The target is the ATP synthase epsilon chain from Thermodesulfobacteriota.

Target sequence: MRLKILVPAGLFLDRPVDKILAESTQGGFCLLPKHIDMASALAPGILTYVAGGEPHHLALNGGVLVKKGDAVRISSRAAVAGGLGELEAQVLRMQKEAAEAENSARKAVAKLEAGFVRTLIKVETA

Starting minibinder sequence: SWPERIALFAYLEMKAGLTFDQSLELFKVVLEKFQENGVSPEDVAEVMSLVTDALEEVFGERKRAQ

This is the structural model for those sequences.
């Protein structure tokens, strides 16, 4: 299974992994190579991946995760690697700031929702 | 195909001037609306994979940063 993480600065991570533990807006979940295809919105939180038999921890400032076949791709506002204690502080900061960032971004795309909804209606009726 | 039409819509909006943060919010709106309308997880993953391709195309900032 291959994990790729994209942030504004570019490709943060691109490597093979055996297991991913992630934080969705609905709670934590686990991805293994044979998991069905899926997509999820991520909350600001810690992502853990296992590679070479060792866990590795990242703080992610929200984003979207997509699993398609063997590929898992995450697009996130920010990613930071480190130890769990250090990362927990980063996540708390991200959580305090996330509401304003999301609200501003949501307002900017609100005018686009009507066009998107019309496309969805066409998909359902086709 | 409808997944490609959604991805093209997302691509054009991102290209028209959305920041990375705004594009992520558009991603969440796309995901939300498909889940609300009962689209299968497999089909959601397909369209979101194409939208992710569009994000990488518009914001391939690794190439610019090099």
């Amino acid at each position: 299974m291959r994990l790729k993480i994209l942030v504004p600065a570019g490709l943060f991570l691109d490597r093979p992994v055996d297991k991913i533990l992630a934080e969705s807006t609905q709670g934590g979940f686990c991805l293994l190579p044979k998991h069905i295809d899926m997509a999820s919105a991520l909350a600001p939180g810690i992502l853990t991946y296992v590679a070479g038999g060792e866990p590795h921890h990242l703080a992610l400032n929200g984003g979207v995760l997509v699993k398609k076949g063997d590929a898992v791709r995450i697009s996130s506002r920010a990613a930071v690697a480190g130890g769990l204690g250090e990362l927990e502080a980063q996540v708390l900061r991200m959580q305090k700031e996330a509401a304003e960032a999301e609200n501003s971004a949501r307002k900017a795309v609100a005018k686009l929702e009507a066009g998107f909804v019309r496309t969805l209606i066409k998909v359902e009726t086709a | 195909s409808w997944p490609e039409r959604i991805a093209l819509f997302a691509y054009l909006e991102m290209k028209a001037g959305l920041t990375f943060d705004q594009s992520l919010e558009l991603f969440k709106v796309v995901l939300e609306k498909f889940q609300e309308n009962g689209v299968s997880p497999e089909d959601v993953a397909e369209v979101m994979s194409l939208v992710t391709d569009a994000l990488e195309e518009v914001f391939g900032e690794r190439k610019r940063a090099q």

Every statement about binding is a prediction drawn from a modelled interface, so structures and outcomes alike are computed rather than measured.

## Variant 1

With L24->K/V29->A, the binder is predicted to bind far more weakly than the starting design, which remains the incumbent, or best design so far. Binder L24 originally rests on target strand residues S75, S76 and R77, and V29 on target helix residues E113 and F116. The variant cannot be placed reliably on the target. Burying a lysine charge, shrinking a nonpolar contact, or both could be responsible.

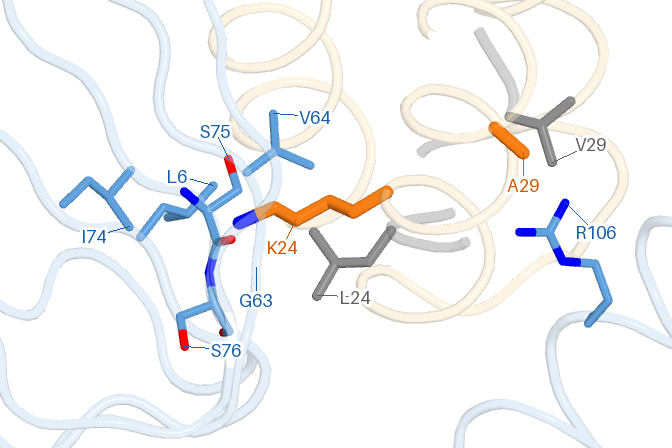
L24->K/V29->A is laid onto the earlier pose near target V64, S75, S76 and R106, with old side chains gray, new ones orange and target residues blue. Each close-up shows one of several predicted models, with close polar atoms joined by dashes; some don't hold up in repeat predictions, and the text doesn't count them.

## Variant 2

E25->Q/E56->D leaves predicted binding about the same and is not retained. Binder Q25 still lies against target A105, R106 and V109, but neither it nor binder E32 now forms a salt bridge with R106. The shorter D56 loses the bridge to target R73. These ion pairs appear to contribute little net benefit.

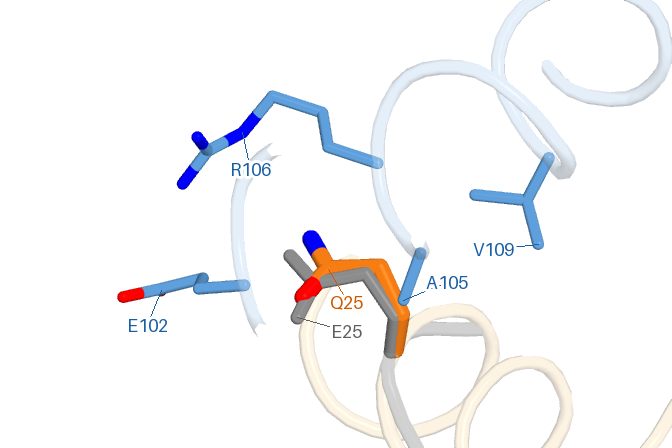
E25->Q is shown with target E102, A105, R106 and V109.

## Variant 3

L18->R/E56->Y comes out level in the prediction, so the incumbent stands. In the binder's loop, R18 only grazes target L112, where leucine was seated. Y56 trades a salt bridge with target R73 for packing against K4, L6 and R73 and hydrogen bonds to the target backbone at K4, L6 and I74. Gains and losses may cancel.

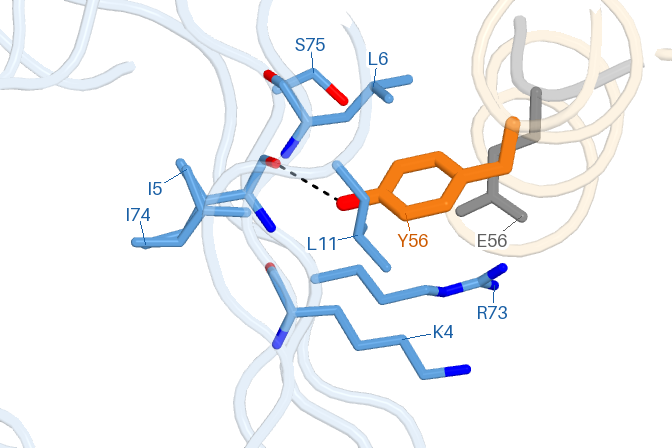
E56->Y is shown with target K4, L6, R73 and I74.

## Variant 4

K33->L/F34->Y is expected to reduce affinity sharply and is discarded. Both original residues contact target F116, and binder F34 also reaches target L120. The variant has no dependable model of the complex. One possibility is that the tyrosine hydroxyl is poorly accommodated on this nonpolar patch, but its effect cannot be separated from that of replacing lysine.

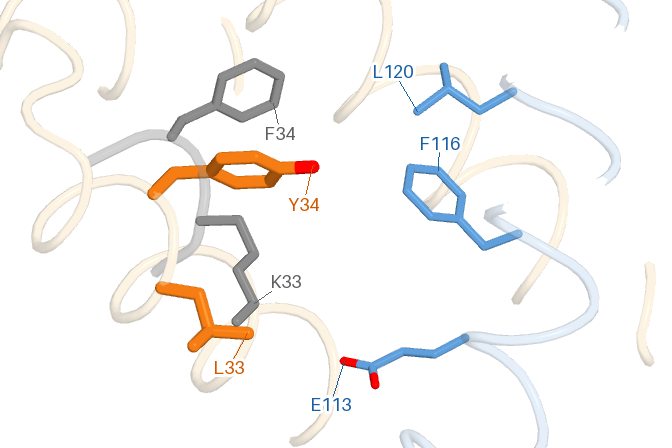
K33->L/F34->Y is shown with target E113, F116 and L120.

## Variant 5

Predicted binding is weaker for N37->K/M48->W, and neither substitution is kept. Binder K37 gains contact with target L120 and a salt bridge to E124, while W48 retains methionine's target partners, A39 and V66. Elsewhere, binder V29, E32 and S49 lose contacts with target F116, R106 and K68, respectively. The bulky indole may shift the binder, although this pair cannot establish the cause.

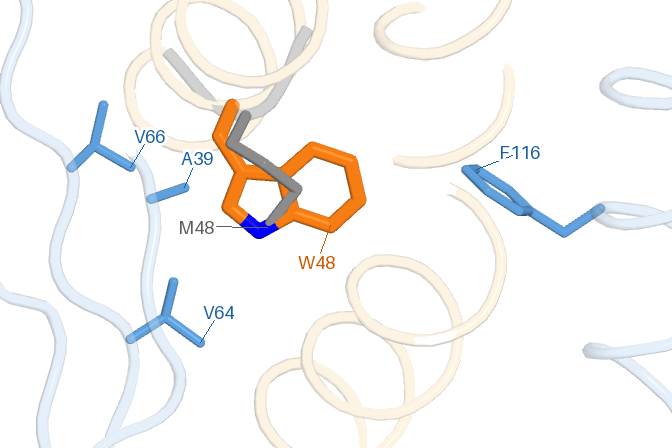
M48->W is shown with target A39, V64, V66 and F116.

## Variant 6

The single substitution F20->W is expected to enhance affinity, and this variant becomes the incumbent. Tryptophan preserves the packing against target L6, V7 and P8 and adds a hydrogen bond to the backbone of target S76. Unlike phenylalanine, it has a ring NH to donate, so the gain plausibly comes from combining a broad nonpolar face with a polar anchor.

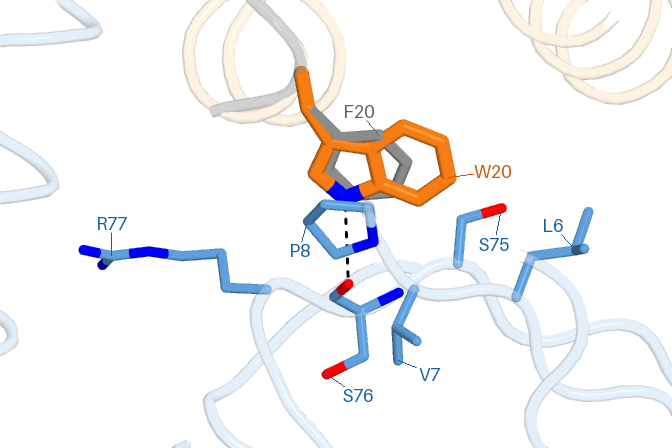
F20->W is shown with target L6, V7, P8 and S76.

## Variant 7

W20->M comes out behind the new incumbent in the prediction, so W20 stays. Methionine still reaches target L6, V7 and P8 but cannot donate the hydrogen bond to S76. Salt bridges to target E102 and R106 also disappear. The result supports the inference that this site rewards more than hydrophobicity alone.

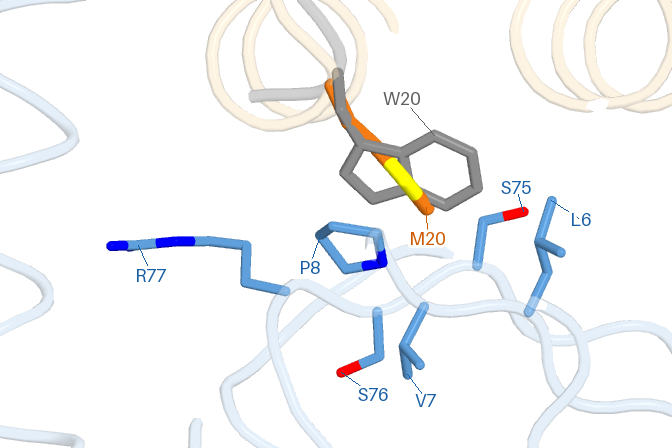
W20->M is shown with target L6, V7, P8 and S76.

## Variant 8

P41->M has little effect on expected affinity and is not adopted. Proline, in the binder's third helix, only skims target I36, D37 and M38, whereas methionine settles against M38. This added contact may be too peripheral to matter.

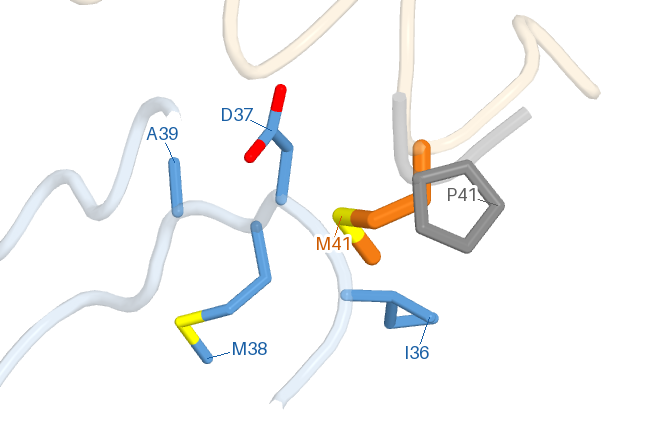
P41->M is shown with target I36, D37, M38 and A39.

## Variant 9

The F9->A variant is predicted to bind about as tightly as the incumbent, which is retained. Alanine in the first helix still touches target F116, a residue that also gains contact with binder L26 and loses it with binder K33. The aromatic ring at position 9 thus seems dispensable.

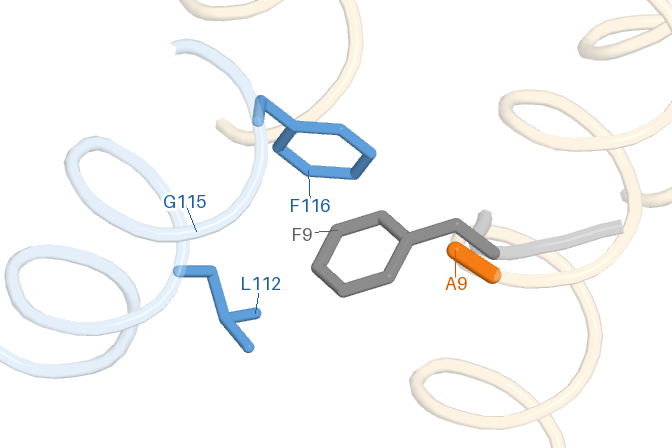
F9->A is shown with target L112, G115 and F116.

## Variant 10

For E32->Y/K33->W, predicted binding is essentially unchanged, and the pair is set aside. The original salt bridges to target R106 and E113 give way to packing, with Y32 against target A41 and W33 against target F116 and L120. Aromatic contact may compensate for the lost charge pairing without exceeding it.

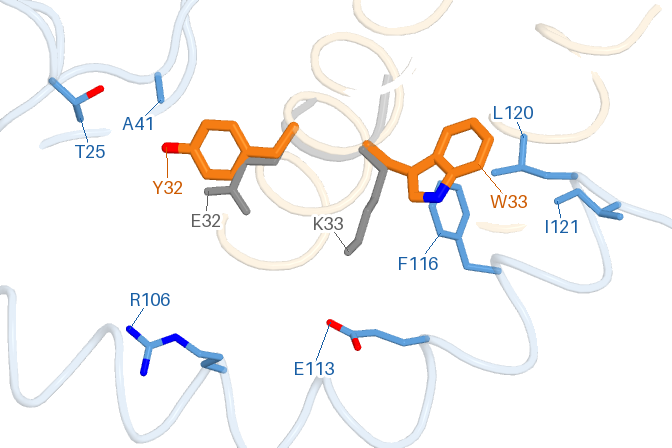
E32->Y/K33->W is shown with target A41, R106, E113, F116 and L120.

## Variant 11

The V30->Y/M48->D variant is expected to be a much weaker binder and is dropped. In the incumbent, V30 meets target F116, and M48 lies on target A39 and V66. The variant's placement is too uncertain to read contacts from. Tyrosine could crowd the first site, and aspartate would bring a charge to the nonpolar second site. Either might account for the loss.

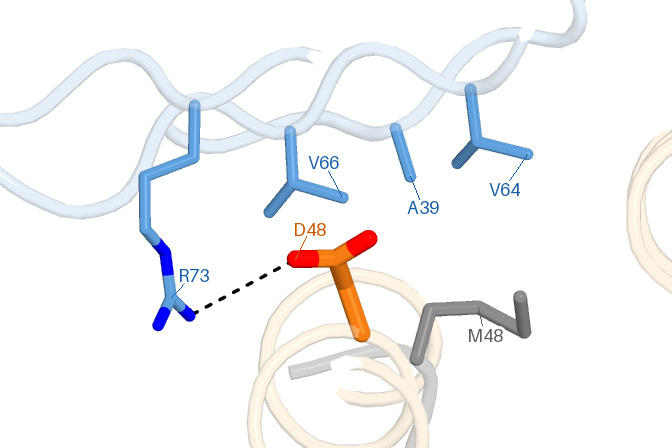
M48->D is shown with target A39, V64, V66 and R73.

## Variant 12

E13->N/E32->Y roughly ties with the incumbent in the prediction and is not carried forward. Binder N13 maintains the contact with target L112, and Y32 again exchanges the salt bridge to target R106 for contact with A41. Neither position appears to need a negative charge.

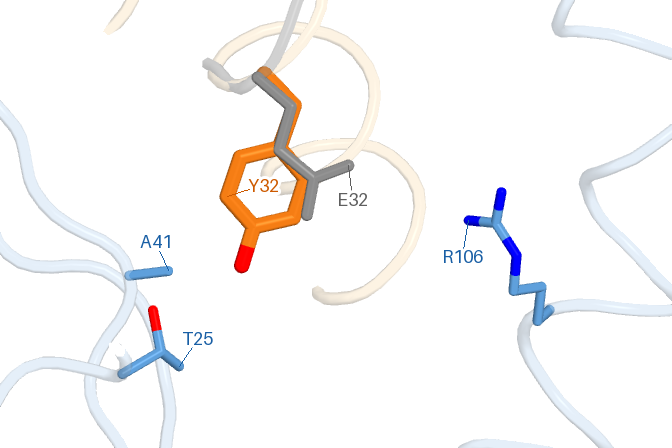
E32->Y is shown with target T25, A41 and R106.

## Variant 13

Expected affinity holds steady with P41->N/S49->D, leaving the incumbent in place. Like proline, N41 only brushes target I36, D37 and M38. Binder D49 keeps the contact with target K68 and the backbone hydrogen bond with target R73, while a salt bridge replaces serine's other hydrogen bond to R73. The cost of desolvating the charges may offset their attraction.

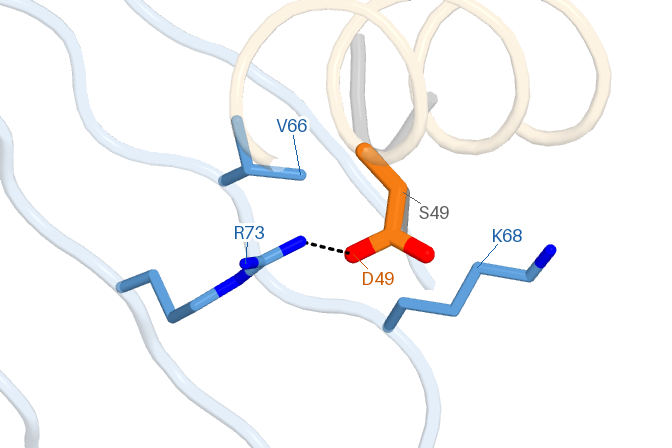
S49->D is shown with target V66, K68 and R73.

## Variant 14

E13->K/V29->M makes no appreciable difference to predicted binding and is not kept. Binder K13 still contacts target L112, but M29 lies on target R106, V109 and A110 instead of valine's partners, E113 and F116. Binder I6 and V30 also lose target F116, while binder R5 gains a salt bridge to target E124. The contacts along this target helix seem to be redistributed without net gain.

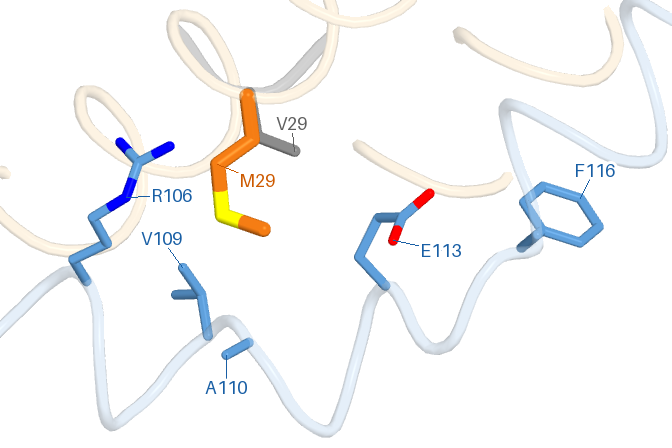
V29->M is shown with target R106, V109, A110, E113 and F116.

## Variant 15

I6->S/L31->S falls far behind in the prediction and is rejected. Binder I6 covers target F116 and T119, whereas S6 makes no lasting contact. Binder L31 spans target A39, S40 and A41, whereas S31 scarcely reaches A39. Binder F9 and L18 also lose contacts with the target helix. Small polar side chains probably leave these surfaces poorly covered, though each substitution's share is unknown.

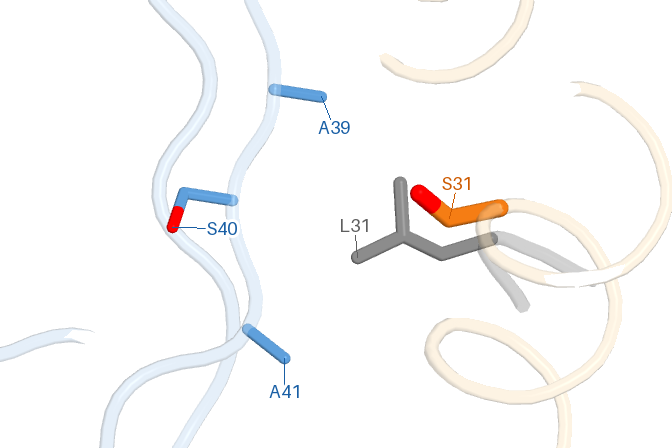
L31->S is shown with target A39, S40 and A41.

## Variant 16

With E42->D, predicted affinity is about the same, and the incumbent stays. Glutamate hardly engages target loop residues I36 and D37, while aspartate places its negative charge near D37. Binder S49 also loses its backbone hydrogen bond with target R73. Solvent at the edge of the interface may soften the repulsion.

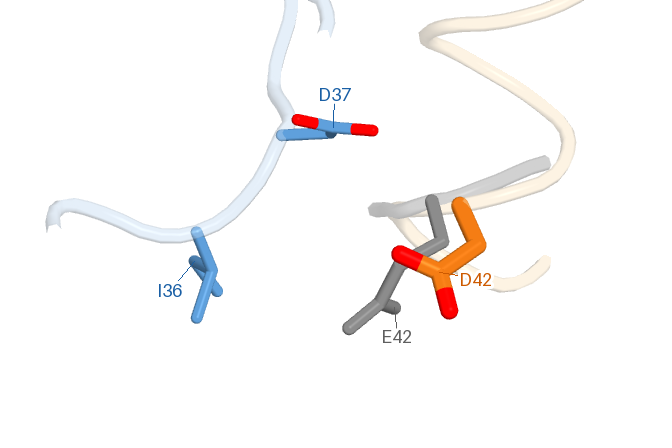
E42->D is shown with target I36 and D37.

## Variant 17

The I6->V/V29->M variant is predicted to bind more tightly and becomes the incumbent. Binder V6 keeps target F116 but gives up T119, and M29 contacts target E113 and F116. Binder F27 gains target V64, and binder E32 loses its bridge to target R106. In variant 14, methionine lies away from F116 and there is no predicted gain. The smaller V6 may help it fit here, but neither substitution is tested alone.

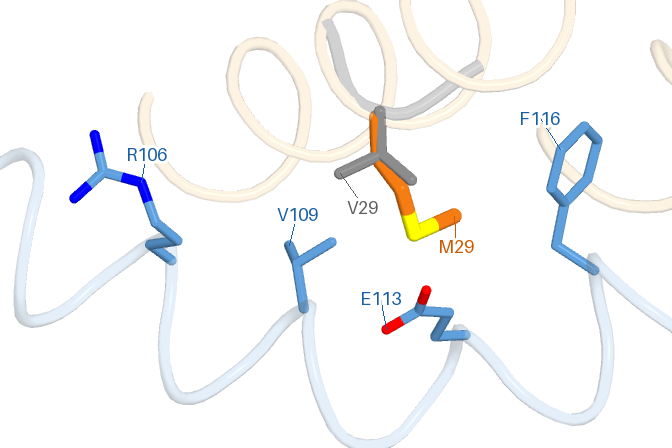
V29->M is shown with target R106, V109, E113 and F116.

## Variant 18

On its own, S49->D leaves expected affinity near that of the new incumbent and is not retained. Serine hydrogen-bonds to target R73, while aspartate makes a salt bridge and a backbone hydrogen bond there and touches target K68. As in variant 13, another charge pair brings no evident benefit, perhaps because the binder already has acidic residues nearby.

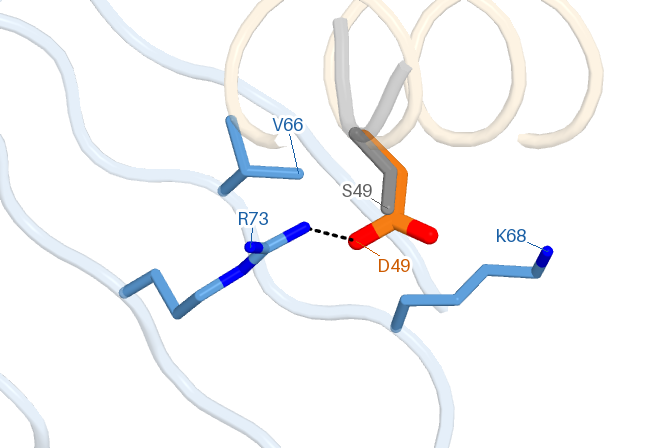
S49->D is shown with target V66, K68 and R73.

## Variant 19

Predicted binding is stronger with F27->M/E32->R, and both substitutions are kept. Binder M27 preserves the contact with target V64. E32 has no stable partner in the incumbent, whereas R32 forms a salt bridge with target E113. Binder K28 also gains target G63, and binder W2 moves from target V123 to E124. The charge reversal, the flexibility of methionine, or both may explain the improvement.

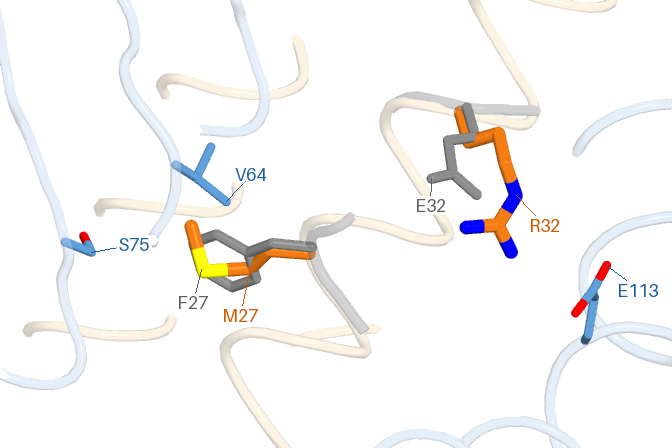
F27->M/E32->R is shown with target V64, S75 and E113.

## The final design and the target's preferences

Variant 19 is the best design overall. It carries I6->V/F20->W/F27->M/V29->M/E32->R and is predicted to bind far more tightly than the start, with a confidently modelled interface.

Final sequence: SWPERVALFAYLEMKAGLTWDQSLELMKMVLRKFQENGVSPEDVAEVMSLVTDALEEVFGERKRAQ

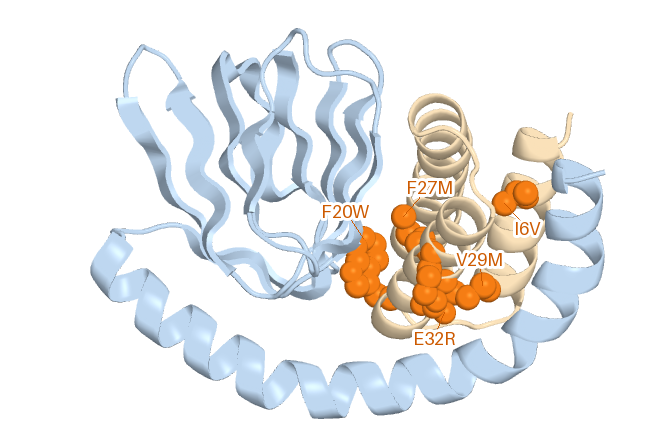
The final complex is shown with the target pale blue, the binder pale orange and the side chains that differ from the start as orange spheres.

The predictions favor a binder whose second helix engages both the target's strands and its helical surface around F116. The clearest preference is for tryptophan at binder position 20, covering target L6, V7 and P8 and hydrogen-bonding to the S76 backbone. On the strands, the favored design places nonpolar L24, M27, L31 and M48 against target S75 to R77, V64, A39 to A41, and V66. Binder V6, M29, V30 and F34 surround target F116, and binder R32 pairs with target E113. The support for V6 with M29, and for M27 with R32, applies to each pair as a whole.

The tested changes at binder positions 9, 13, 18, 25, 41, 42, 49 and 56 leave predicted binding similar, and an extra salt bridge does not reliably help. The largest predicted losses all come from paired substitutions that alter nonpolar contacts. With that limit on attribution, the predictions favor avoiding charge at positions 24 and 48, small polar residues at 6 and 31, alanine at 29, leucine at 33 and tyrosine at 30 and 34. Tryptophan at 48, tested only alongside K37, also warrants caution.